# Minibinder substitutions against a Hydrotalea DUF5103 protein

The target is a DUF5103 domain-containing protein from Hydrotalea.

Target sequence: MKRIYFLAFVFLVCGQLPALAQQNDTLPNFSVHALTKNKNQISWINPYPDCNQLVVQRSYDSLKFFTSIFSAQSPELVQNGFVDNQFTPGVTVYYRIFYVQQGGKYFFTASKSADNLRVMADAQKNNQILLPGQPLQNNETIIMFRIFNKERDSLLYMLEPKDYRHFKDSITTKTKDTLSIVAENEIILKRYIPKMVWKPSIFVFTNNKGYVTIALPNTKIHDYSVKFFNDKNEFVFQMNGIKDPYLVVDKSNFLHAGWFYFELYEDHHLQEKNKFYIEKDF

Starting binder sequence: MEEKRVELPLGPDYDEKEYHESLLEIISLAKEEFGSTSAYRRFMKRLREAGGDQEAIADVIIEFAAMYPQIQVERDDKKLLFILRRAR

Co-folded model of the target and the binder:
Amino acid sequence: MKRIYFLAFVFLVCGQLPALAQQNDTLPNFSVHALTKNKNQISWINPYPDCNQLVVQRSYDSLKFFTSIFSAQSPELVQNGFVDNQFTPGVTVYYRIFYVQQGGKYFFTASKSADNLRVMADAQKNNQILLPGQPLQNNETIIMFRIFNKERDSLLYMLEPKDYRHFKDSITTKTKDTLSIVAENEIILKRYIPKMVWKPSIFVFTNNKGYVTIALPNTKIHDYSVKFFNDKNEFVFQMNGIKDPYLVVDKSNFLHAGWFYFELYEDHHLQEKNKFYIEKDF
Amino acid sequence: MEEKRVELPLGPDYDEKEYHESLLEIISLAKEEFGSTSAYRRFMKRLREAGGDQEAIADVIIEFAAMYPQIQVERDDKKLLFILRRAR
């Protein structure tokens, strides 16, 4: 694997300004959101399928001394975020994205420090509650768009209104997710859940030779059991105290070919209910 | 510094037992280091949804690794290399 980004990174880290090597209109848009005083969430949507490398960099200076802290392994995939918890608290931290397109063209974003969510975070952290109907007095008349999950219990993104169109276009182009405006500055991101297509279990399955196989992590420290049921949902047999991490189950225990269901338990807690198929070529 | 390396075989001529043993080791390392996190719970959910699809499993591992700088993943047509570094 060639490390082309390393050579470009070294040249640009030496304090050269991005006057000639960068084109801002091709760079991914990103945001930095302070979750706590010790955690910053860096979020981006990569609209460019020809991206070969995407690296998050950090510095305590807005222009110089950036260090790579995260490298995307599949930079062409939509990647929503990275949480940095290794920076020095109480000091302004700057982030930028280093981005390489196919053919070796490389770019740096402008650097950003964390967005100011101090009012909301301070209210939660200090157990202070803003009174209903009392407006937050700040010098900005337009507050950020807030993008929540479907349940509205997690803030996923916070964007300036001017950046929303590009964000929406990226979501609708790269995913099947939907965005629904539910208030003037609040948006729900509903993730697309494809129709259920049955997938075999990675733990209890029929292997490529037709043998029923149980493959379990941590059998030395966890108590595993598996219950088996036929296609009429009738109990067939059970295995307890499974100590082998990879175990082939004798077909004679199932009595016939066809579909079978199972319940996998770890320390008496149900982990998975699924099914597998036994071929009729006895 | 301690480094744990697991090779997950990919491609057409893999040994199925070796594949599952390697996948189970990756799961065990992720649970040991990150097992109390919501990212680990999502990782396990995504793995179950991928099922026996090697490409989907590799994508899930890569996405999990992207959450933590302690994890490095390298991939070619024949294998996925999972590297966990511990500062102990």

All structures and binding outcomes here are computed, and none has been checked by experiment.

## The binder's C-terminal loop and its contacts with target Y246 and I202

The first mutant is A87->S, in a binder loop where the alanine has no stable contact with the target. Per the model, A87->S probably leaves recognition of the target intact. The pose moves, but the serine finds no partner either, so its hydroxyl seems to matter little. The starting design remains the current lead.

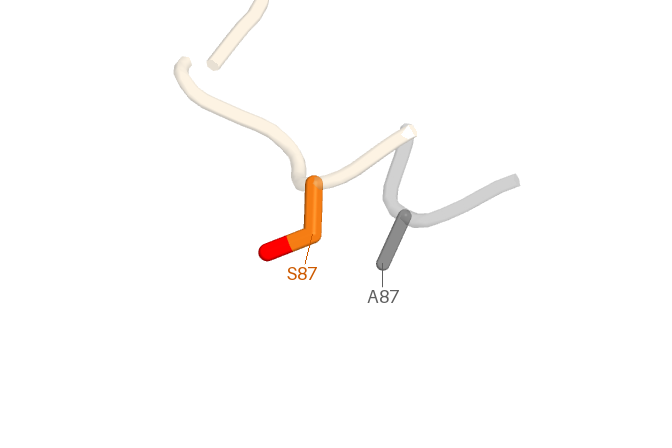
Binder A87->S, with the old side chain gray and the new one orange; target residues, blue in the close-ups, are too distant to appear here. Here and below, any dashes link polar atoms that lie close in one sampled model; some don't hold up in repeat predictions, and the text doesn't count them.

K17->E reverses the charge of a helix 1 lysine that rests against target Y246. Against the current lead, this mutant loses on predicted affinity and is dropped. The model cannot place it reliably, so its contacts are unknown. Lysine can lay its long chain and positive charge against an aromatic ring, and the shorter, negative glutamate is probably a poorer partner for the tyrosine.

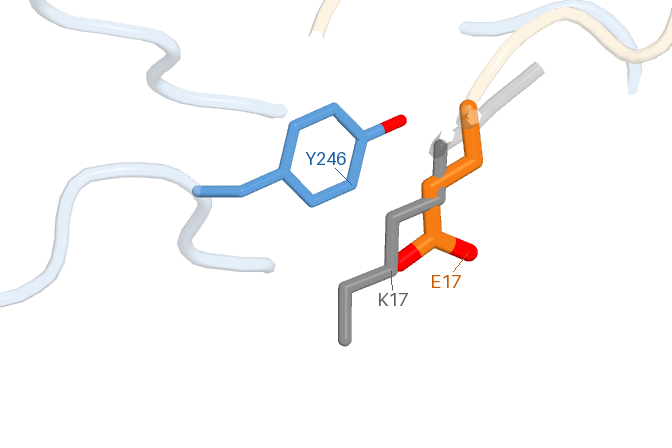
Binder K17->E beside target Y246.

I57->V shortens a helix 3 isoleucine that only grazes target I202. Relative to the current lead, it is predicted to be detrimental to binding, and I57 stays. No dependable pose emerges. So faint a contact hardly explains the loss, though the missing methyl group might matter to the binder's own packing.

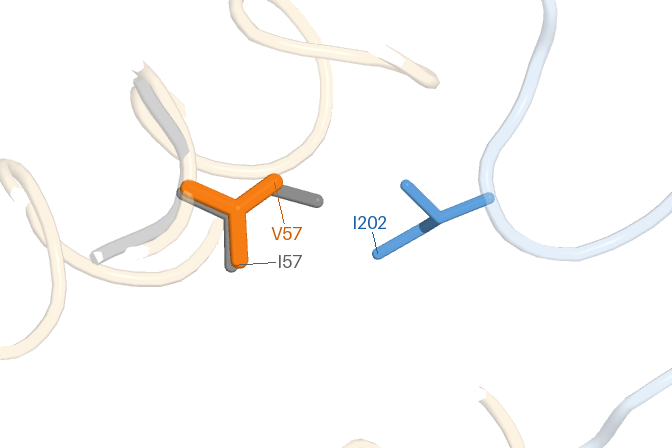
Binder I57->V near target I202.

## Helix 1 against target H222 and F205

K31->Y replaces a helix 1 lysine that lies against target H222, hydrogen bonds to it and forms a salt bridge with target E266. In the model, the substitution makes a far better binder than the current lead. Y31 gives up those polar bonds and nestles against target I221 and H222. The pose adjusts, bringing binder L23 onto target I202 and binder R48 onto target F203. A broad ring probably suits the isoleucine and histidine surface better than a flexible charged chain, and the repositioning may also help. This mutant becomes the current lead.

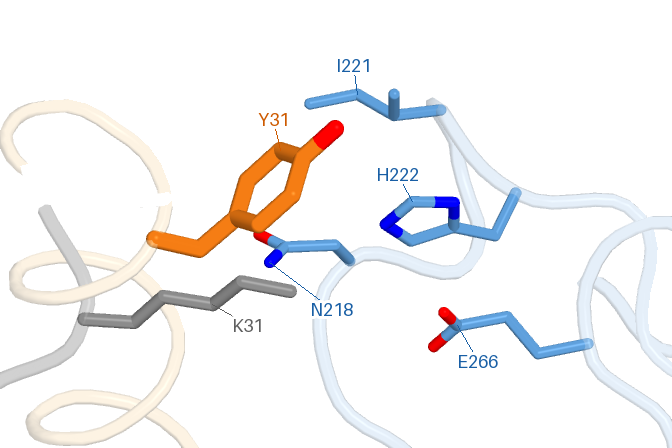
Binder K31->Y with target N218, I221, H222 and E266.

H20->R changes a helix 1 histidine that sits against target F205 and Y246. The model suggests that recognition of the target is about unchanged. R20 keeps both aromatic partners, reaches target A215 and hydrogen bonds to the backbone of target I202, while binder L23 slips off I202 in the altered pose. Arginine's flat guanidinium can plausibly stand in for the histidine ring, with gains and losses cancelling. H20 is retained.

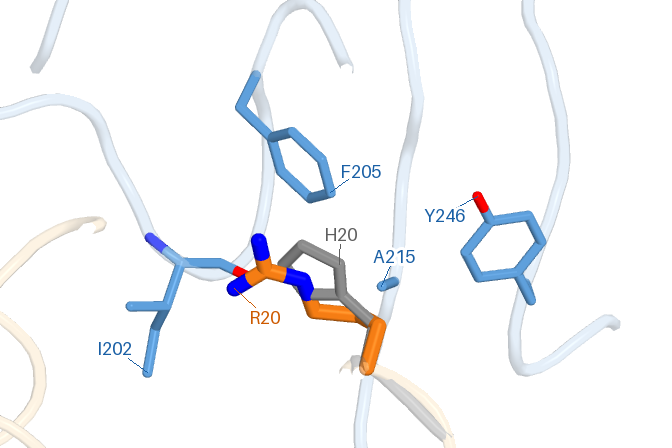
Binder H20->R with target I202, F205, A215 and Y246, the old binder overlaid on the new pose.

## Helices 1 and 2 along target K199 to P217

A50->Q lengthens a helix 2 alanine that brushes target K199. Against the current lead, the mutant loses on computed affinity and is set aside. Q50 engages K199 no more firmly, and as the binder moves, its L23 leaves target I202 and its D53 loses a salt bridge to K199. These indirect losses are the likely cost.

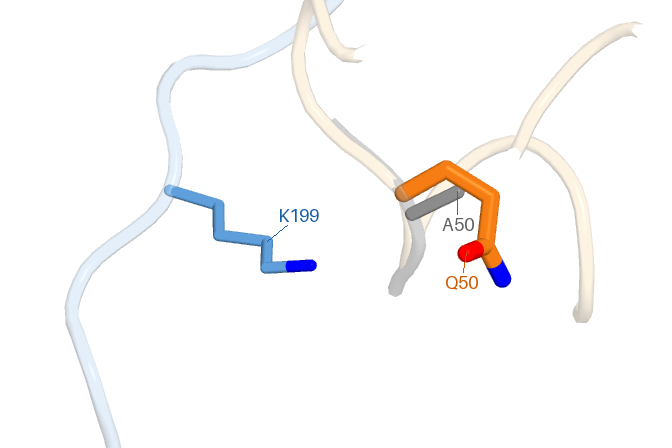
Binder A50->Q near target K199.

E16->L replaces a helix 1 glutamate that lies against target N207 and N208 and hydrogen bonds to both the side chain and backbone of N208. The prediction is that it is severely detrimental to binding relative to the current lead, so E16 stays. The mutant has no trustworthy placement on the target. Leucine's side chain cannot accept hydrogen bonds, which suggests that the carboxylate anchors this end of the helix.

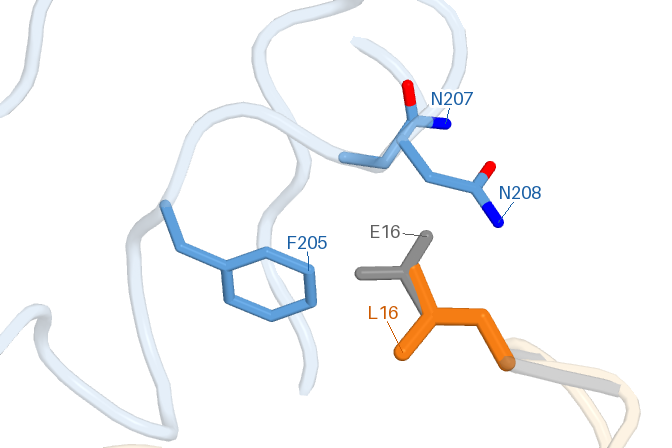
Binder E16->L with target F205, N207 and N208, the mutant overlaid on the earlier design's pose.

M44->F puts a ring in helix 2, where the methionine leans on target F203. The result is expected to be a poorer binder than the current lead and is not kept. F44 still meets F203, in a changed pose, so the contacts alone do not explain the drop. Flexible methionine may fit around the target ring more easily than a rigid phenyl group does.

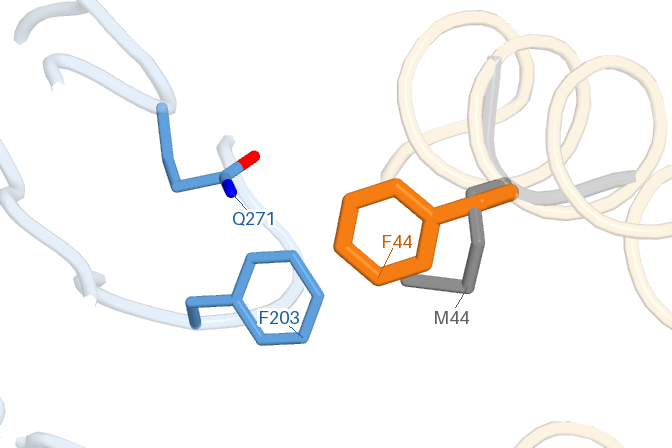
Binder M44->F with target F203 and Q271, the old binder overlaid on the new pose.

L24->N introduces an amide in helix 1, where the leucine covers target A215, L216 and P217. Per the model, recognition of the target is probably preserved. N24 stays against L216 and P217 and hydrogen bonds to the A215 backbone. As the pose changes, binder H20 gains target I202 and A215, while binder R48 leaves target F203. The new bond and packing may repay the cost of placing a polar group on this nonpolar patch. The current lead keeps L24.

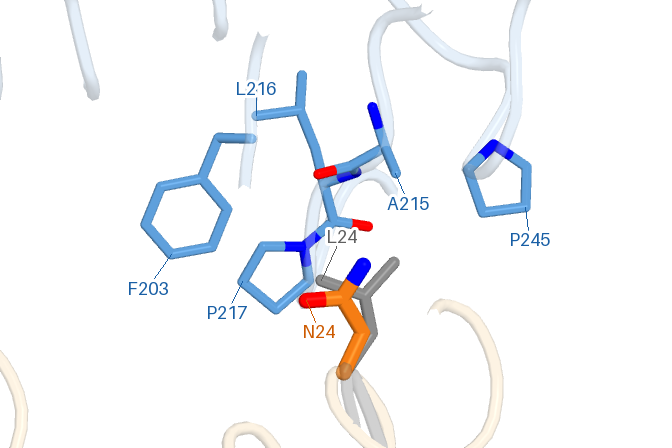
Binder L24->N with target F203, A215, L216, P217 and P245, the old binder overlaid on the new pose.

## The interface rim and positions beyond it

E2->K reverses a charge in the binder's first strand, where the glutamate has no lasting target contact. Against the current lead, this mutant wins on predicted affinity. The pose changes, but K2 has no steady partner either, so direct contacts do not account for the gain. Altered overall charge or an effect within the binder is possible. The current lead now carries E2->K + K31->Y.

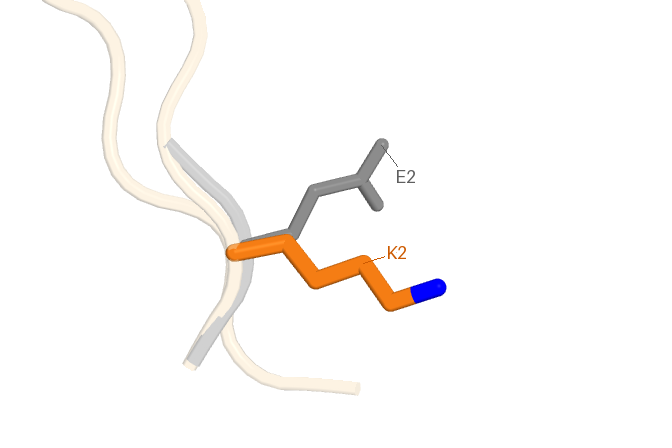
Binder E2->K, the old binder overlaid on the new pose, with no target residue near enough to draw.

A66->Y enlarges a helix 3 alanine that makes no consistent contact with the target. Relative to the current lead, it is modelled as highly detrimental to binding and is discarded. The binder sits differently, yet Y66 gains no stable contact, leaving the cause unclear. The bulky ring might disturb the binder's fold or favor a less useful placement.

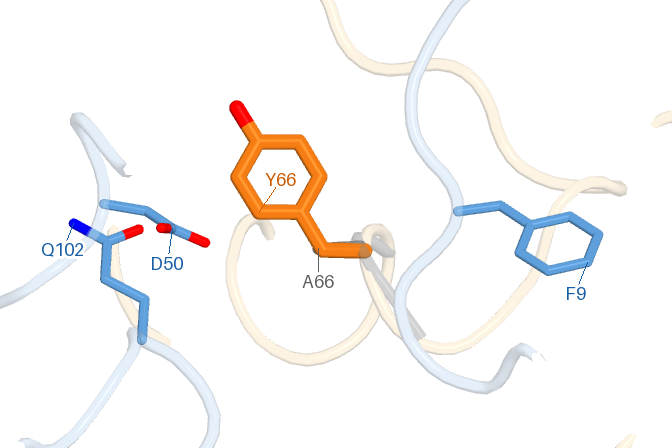
Binder A66->Y with target F9, D50 and Q102, the old binder overlaid on the new pose.

D53->E extends a binder loop aspartate that forms a salt bridge with target K199. It is predicted to make a poorer binder than the current lead, and D53 stays. In the shifted pose, E53 merely skims K199. Since the charge is unchanged, the extra methylene probably spoils the geometry of the pair.

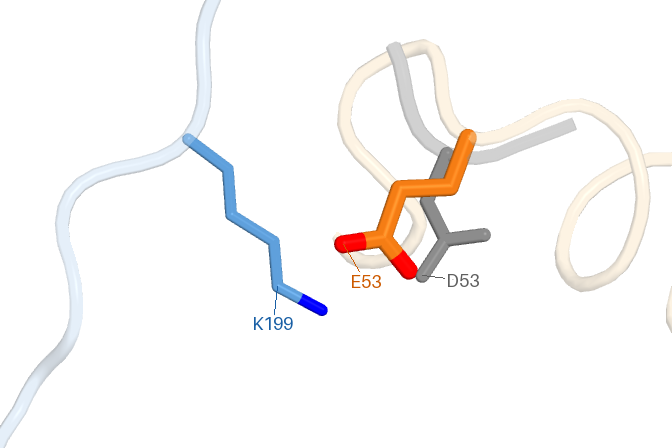
Binder D53->E beside target K199.

Y68->R changes a binder loop tyrosine with no persistent target contact. According to the model, recognition of the target probably stays much the same. R68 also lacks a steady partner, which may explain the tolerance. The binder resettles with its I57 against target I202, to no clear benefit, and the substitution is not carried forward.

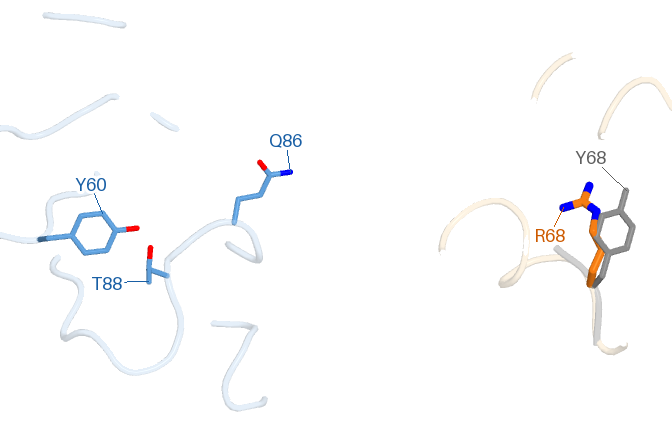
Binder Y68->R with target Y60, Q86 and T88.

## The middle of helix 1 and target N218

E21->L + S28->D alters two helix 1 residues: E21 has no stable target contact, and S28 hydrogen bonds to target N218. Against the current lead, the double mutant wins on modelled affinity, and both substitutions are kept. L21 lies against target Y246, while D28 presses on N218 and hydrogen bonds to its backbone as well as its side chain. In the adjusted pose, binder L24 reaches target P245 and binder I57 meets target I202. Nonpolar cover for the tyrosine and a charged acceptor for N218 could each help, but neither substitution is tested alone.

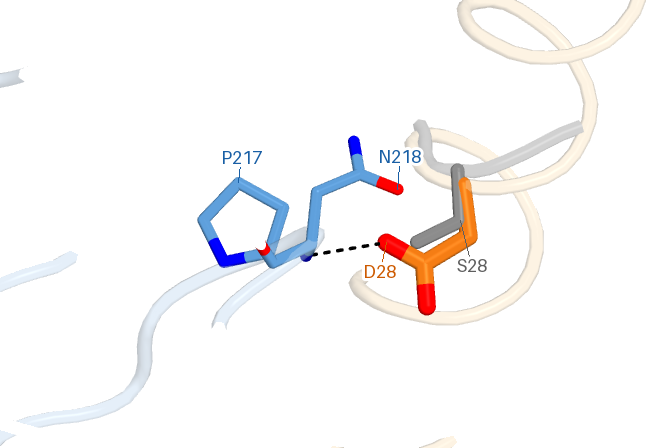
Binder S28->D with target P217 and N218.

## The whole interface

The best design overall carries E2->K + E21->L + S28->D + K31->Y. It is predicted to bind far better than the starting design, and its interface is modelled with confidence.

Final binder sequence: MKEKRVELPLGPDYDEKEYHLSLLEIIDLAYEEFGSTSAYRRFMKRLREAGGDQEAIADVIIEFAAMYPQIQVERDDKKLLFILRRAR

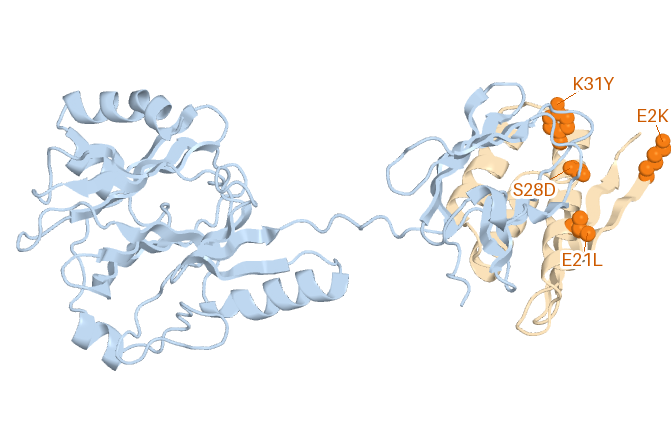
The final complex, with the target pale blue, the binder pale orange and the side chains that differ from the start shown as orange spheres.

The predictions favor a binder whose helix 1 combines polar anchors with nonpolar and aromatic packing. At one end, they favor binder E16 hydrogen bonding to target N208. At the other, they favor an aromatic side chain at binder position 31, against target N218, I221 and H222, even at the price of a salt bridge.

Between these, binder K17, H20 and L21 gather around target Y246, and binder D28 bonds to target N218, with L21 and D28 supported only as a pair. Binder position 20 accepts histidine or arginine against target F205 and Y246. Binder position 24 accepts leucine or a backbone-bonding asparagine along target A215 to P217. Binder I27, never varied, covers target F203 and P217.

Beyond helix 1, the modelled interface sets flexible binder M44 and long binder R48 against target F203, with R48 also reaching target Q271 and E272. Binder I57 rests on target I202, and binder G52 forms a backbone hydrogen bond with target P200. Aspartate is preferred to glutamate at binder position 53, although its salt bridge is not among the final contacts. Lysine is preferred to glutamate at binder position 2, for reasons the contacts do not show.

The predictions argue most strongly against leucine at binder position 16 and tyrosine at 66. They also disfavor glutamate at 17, phenylalanine at 44, glutamine at 50 and valine at 57, so even conservative or peripheral substitutions deserve a check.